Binding a FimD/PapC C-terminal domain with a nanobody

The target was a FimD/PapC C-terminal domain-containing protein from Enterobacteriaceae. Its site was a patch of loops and neighboring strands, and the binder was a 122-residue nanobody. All complexes were modeled, so structures and binding outcomes alike are predictions rather than measurements.

Target sequence: MADFNTRVGRRVLMTLLYRGLPVPFGAEAKLKEGGSGIVGDDGQVYLTGVPEEGEISVAWSGAKQCTVHYHLAEQPEGASIIMQEEECH

Starting nanobody: QVQLQESGGGLVQAGGSLRLSCAASGTTISNYILGWYRQAPGKEREFVATITASGRTYYADSVKGRFTISRDNAKNTVYLQMNSLKPEDTAVYYCAVINPYGPYYADDADYWGQGTQVTVSS

Numbering runs sequentially along each chain, without an antibody scheme. The site included a loop bearing target Tyr18, Gly20, Leu21, Pro22 and Pro24, with the acidic Asp41, Asp42 and Glu85 nearby. Each round introduced mutations into the parent sequence, the best nanobody so far.

1. Y58N in CDR2 and A106P in CDR3 were evaluated together, and the prediction was strongly favorable. Binder Tyr58 had rested on target Thr15, Leu17, Pro22 and Glu85, whereas asparagine reached only Leu17. Proline extended alanine's contact with target Tyr18 to Pro24 and Trp60. Its compact nonpolar ring plausibly suited those cyclic side chains, although neither mutation was tested alone. Both were carried forward.

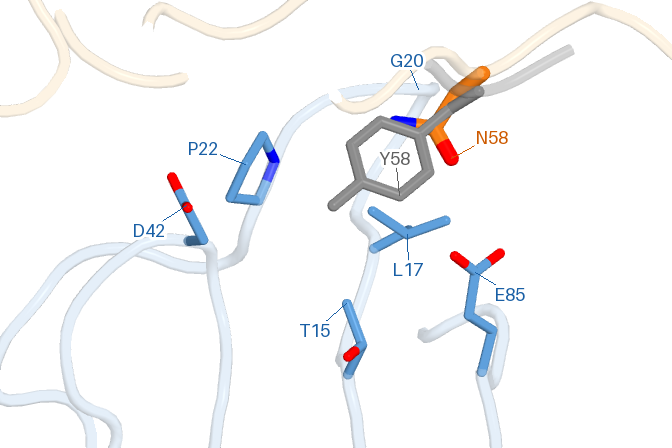
Y58N beside target Thr15, Leu17, Pro22 and Glu85, with the old side chain gray, the new one orange and target residues blue. Throughout, dashed lines are the polar contacts of just the one model drawn; some don't hold up in repeat predictions, and the text doesn't count them.

2. The N58F variant's predicted grip was tighter than before. Phenylalanine restored the contacts with target Thr15, Pro22 and Glu85 while keeping Leu17, suggesting that a broad nonpolar face covered this surface better than a small amide. This became the parent sequence.

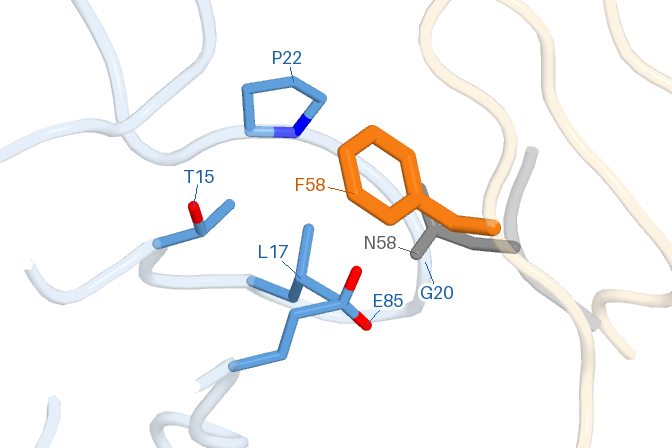
N58F with target Thr15, Leu17, Pro22 and Glu85.

3. With T52R and R56E in CDR2 and Y101L in CDR3, the model looked like a far worse binder than the parent sequence. Binder Arg52 made a salt bridge to target Asp42. However, Glu56 lost arginine's hydrogen bond to target Thr15 and salt bridge to Glu85, and Leu101 lost tyrosine's packing on target Phe25 and hydrogen bond to Asp41. These losses probably outweighed the new ion pair.

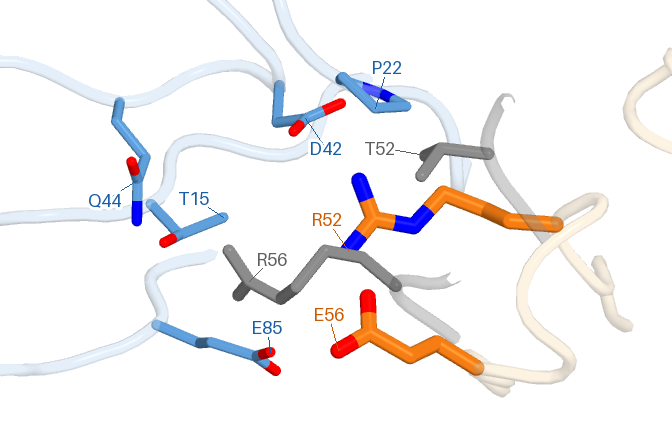
T52R and R56E with target Thr15, Pro22, Asp42 and Glu85.

4. T50S in CDR2, with I98F and D108Y in CDR3, appeared in the model to improve binding. Serine preserved threonine's hydrogen bond to the backbone of target Gly20. Phenylalanine lay against target Leu21, which isoleucine had only grazed, and may have improved nonpolar packing. Neither residue at binder position 108 made a lasting contact. Credit could not be divided, and all three entered the parent sequence.

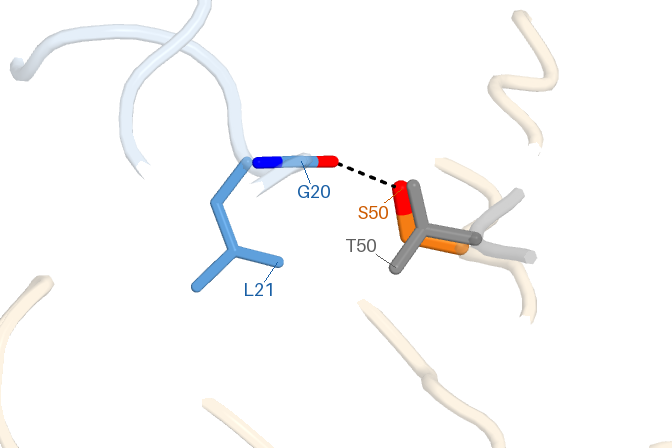
T50S with target Gly20 and Leu21.

5. Given T52V and F98L, the binder was expected to bind less well. Valine kept threonine's packing on target Pro22 and Asp42 but had no hydroxyl to bond with Asp42. Leucine still met target Leu21, though with a smaller side chain. Either difference could have mattered.

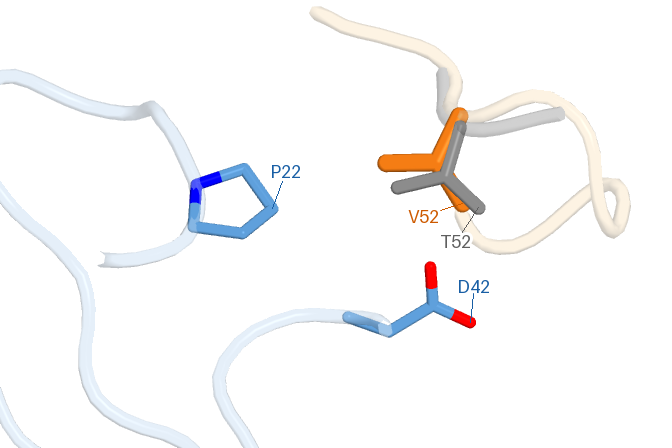
T52V with target Pro22 and Asp42.

6. With T28I in CDR1, S50T and F58Y in place, predicted binding was weaker than for the parent sequence. Binder position 28 stayed off the interface, and Thr50 kept the bond to target Gly20. Tyr58 touched target Leu17 and Pro22 but no longer Thr15 or Glu85. Binder Thr52 also left target Asp42, and the Arg56 salt bridge broke, so the added bulk may have displaced CDR2.

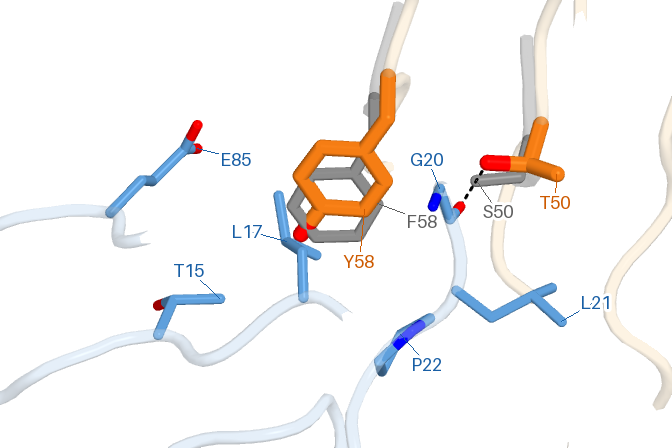
F58Y and S50T with target Leu17, Gly20, Pro22 and Glu85.

7. Y101P and P106V drew a strongly unfavorable prediction. Valine retained proline's three target partners and added Leu21. Binder Pro101, lacking both aromatic ring and hydroxyl, lost target Phe25 and Asp41, which seemed the likelier cause.

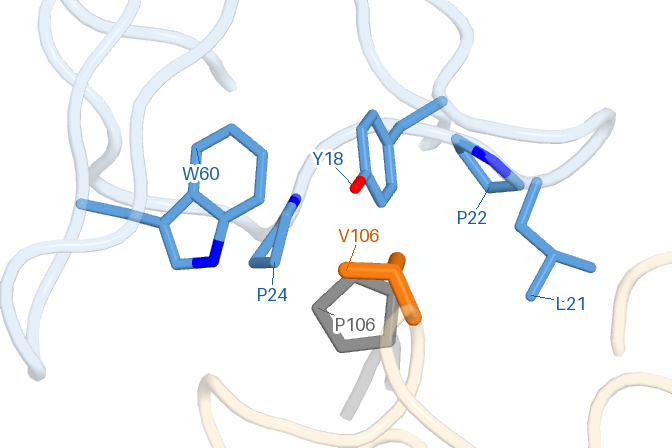
P106V with target Tyr18, Leu21, Pro24 and Trp60.

8. The variant carrying F58W, Y101D and Y105S had a far looser modeled grip. Tryptophan hydrogen-bonded to target Glu85 but gave up Thr15, and Asp101 made no stable contact. In CDR3, binder Tyr105 had covered target Leu21, Pro22 and Pro24 and bonded to the Pro22 backbone; serine merely brushed the loop. Binder Tyr104 took over part of that role, but Pro106 lost its packing, suggesting a rearranged CDR3.

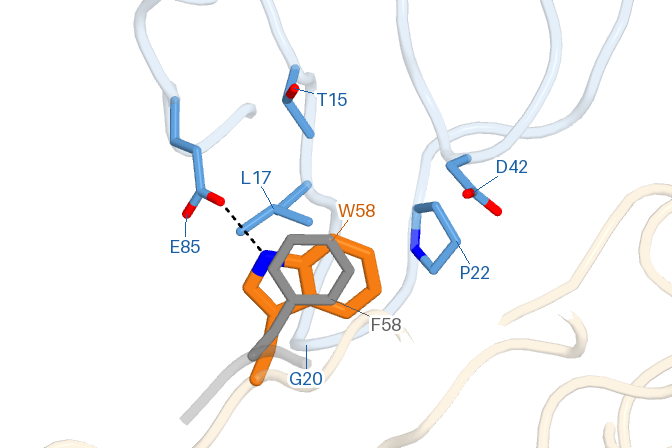
F58W with target Thr15, Leu17, Pro22 and Glu85.

9. S54Y in CDR2, together with F98N and P106W, gave a far poorer predicted binder. Tyr54 forfeited serine's hydrogen bond to target Asp42, and Asn98 set a polar amide against target Leu21. Tryptophan, perhaps too large for proline's niche, left target Tyr18 and Pro24 and lay on Trp60 and Lys64. Binder Tyr101 also lost its bond to Asp41.

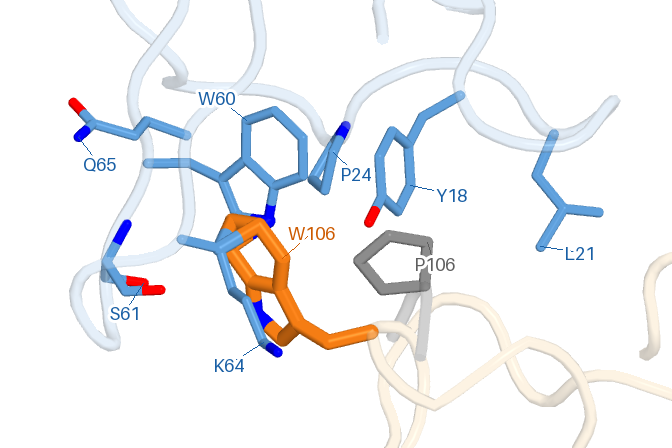
P106W with target Tyr18, Pro24, Trp60 and Lys64.

10. In the model, R56D, F98M and Y101L left the binder much worse at binding. Aspartate abandoned arginine's bonds to target Thr15 and Glu85 and placed a negative charge near Asp42, where repulsion was likely. Methionine maintained contact with target Leu21, while Leu101 again found no partner.

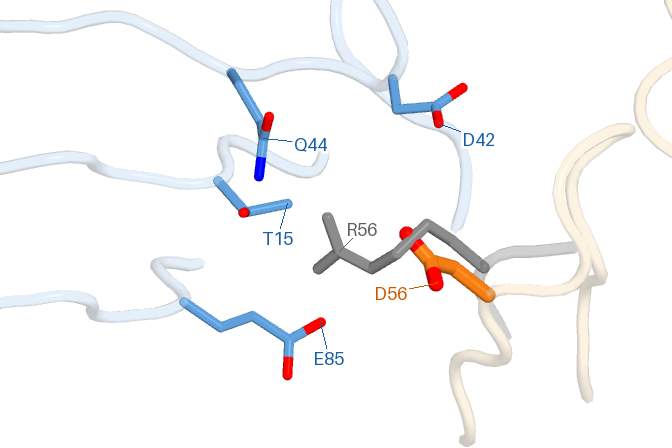
R56D with target Thr15, Asp42 and Glu85.

11. Given Y105H alone, the nanobody was predicted to bind far more weakly. Histidine held none of tyrosine's contacts with target Leu21, Pro22 and Pro24, although binder Tyr104 picked up the backbone bond and Pro24. The smaller, more polar ring apparently could not cover this nonpolar stretch.

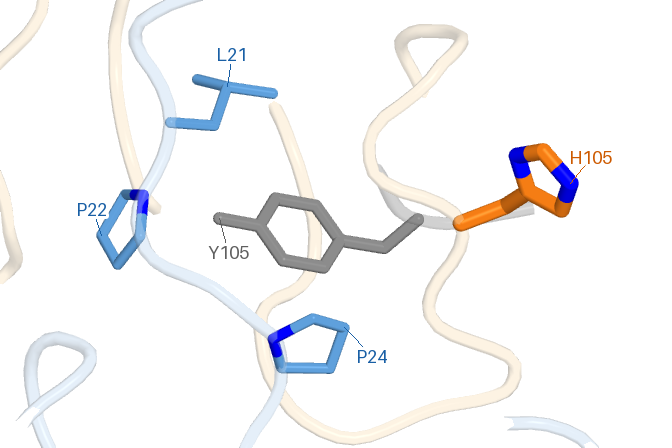
Y105H with target Leu21, Pro22 and Pro24.

12. With Y101H, Y105L and P106F in place, computed binding fell far below that of the parent sequence. His101 kept target Phe25 but not the bond to Asp41. Leu105 lost the target loop, and Phe106 only skimmed target Tyr18 and Arg19. Nonpolar character alone seemed insufficient at these last two positions.

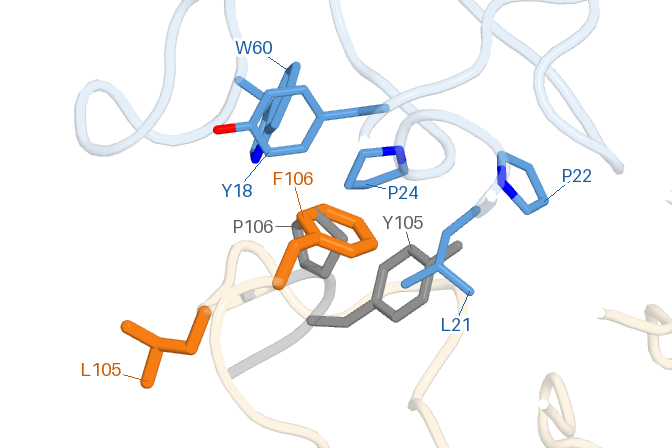
P106F and Y105L with target Tyr18, Leu21, Pro22, Pro24 and Trp60.

13. The prediction for F98V and Y105I was strongly unfavorable. Valine still met target Leu21, but the binder shifted and Ile105 only grazed target Gln65. Binder Tyr101 lost Asp41, and Pro106 lost Tyr18 and Pro24, consistent with Tyr105 having anchored its neighbors.

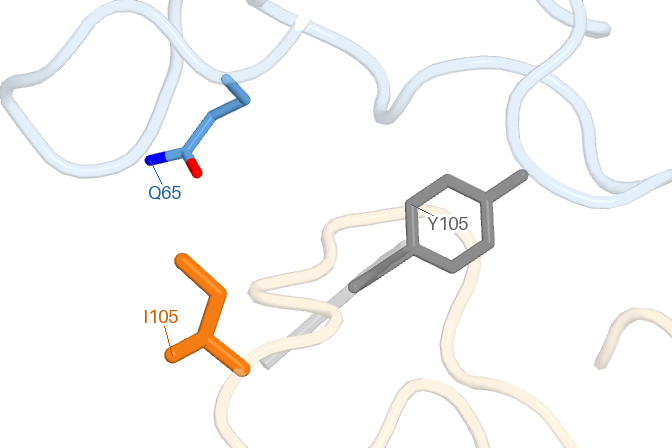
Y105I with target Gln65, the old binder laid onto the new pose.

14. The S50Y variant's predicted hold was far looser than before. Tyrosine pressed against target Gly20 and Leu21 but sacrificed serine's backbone hydrogen bond, and binder Thr52 came off Pro22. There was probably too little room for a ring so near the target backbone.

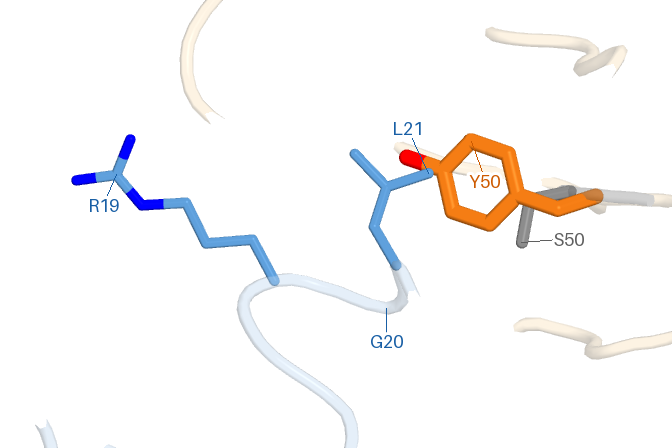
S50Y with target Arg19, Gly20 and Leu21.

15. With F58L, F98I and Y105N, the model looked like a much worse binder than the parent sequence. Three aromatic rings that had bordered target Leu21 or Pro22 were removed at once. No reliable binding arrangement emerged, so the new contacts could not be interpreted.

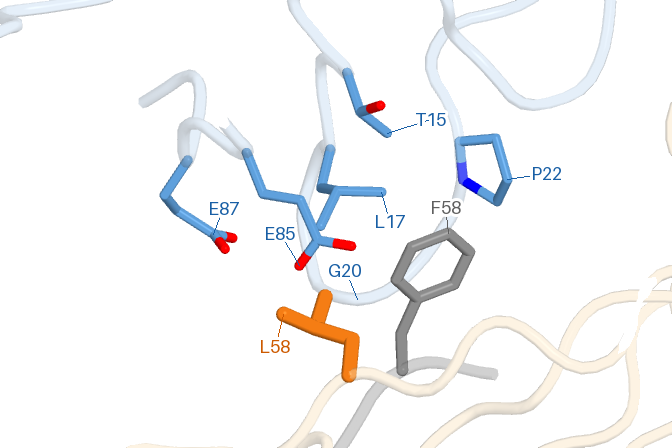
F58L with target Thr15, Leu17, Pro22 and Glu85.

16. S50T, with D107S in CDR3, appeared to weaken modeled binding. Threonine kept the bond to target Gly20, serine lost aspartate's marginal contact with target Tyr18, and binder Thr52 slipped off Pro22. These small changes did not clearly explain the result.

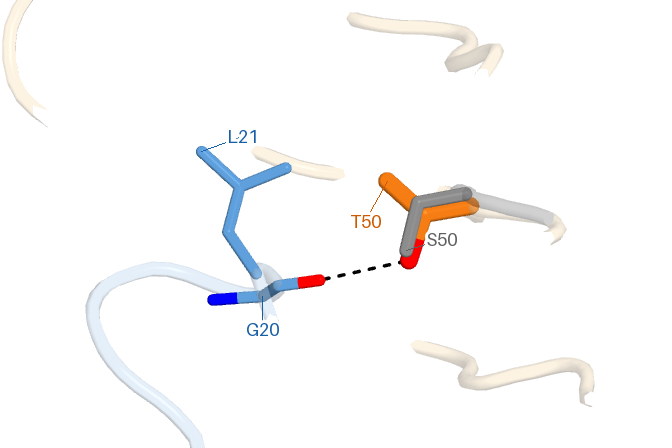
S50T with target Gly20 and Leu21.

The best design came from round 4 and carried T50S, Y58F, I98F, A106P and D108Y. It was predicted to bind far better than the starting nanobody, with a confidently modeled interface.

Final nanobody: QVQLQESGGGLVQAGGSLRLSCAASGTTISNYILGWYRQAPGKEREFVASITASGRTFYADSVKGRFTISRDNAKNTVYLQMNSLKPEDTAVYYCAVFNPYGPYYPDYADYWGQGTQVTVSS

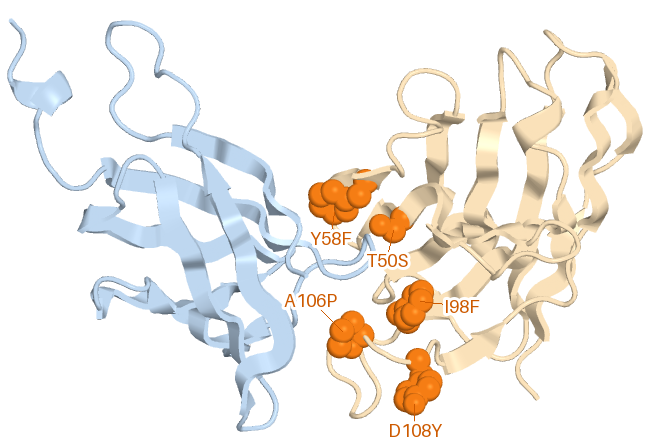
The final complex, with the target pale blue, the binder pale orange and side chains that differ from the start as orange spheres.

The predictions favored a binder that surrounded the target's Leu21, Pro22 and Pro24 with rings. The clearest evidence supported tyrosine at binder position 105, supplying both packing and a backbone hydrogen bond, and phenylalanine at 58, spreading onto target Leu17. Combined mutations also pointed to Phe98 against target Leu21 and a compact Pro106 among target Tyr18, Pro24 and Trp60.

Around this core, the models favored hydrogen-bond donors. These were a small Ser50 for the target's Gly20 backbone, Thr52 and Ser54 for Asp42, Arg56 for Thr15 and Glu85, and Tyr101 for Asp41, with its ring on Phe25. They argued against acidic residues at 56, bulky rings at 50 or 106, and replacing either Tyr101 or Tyr105.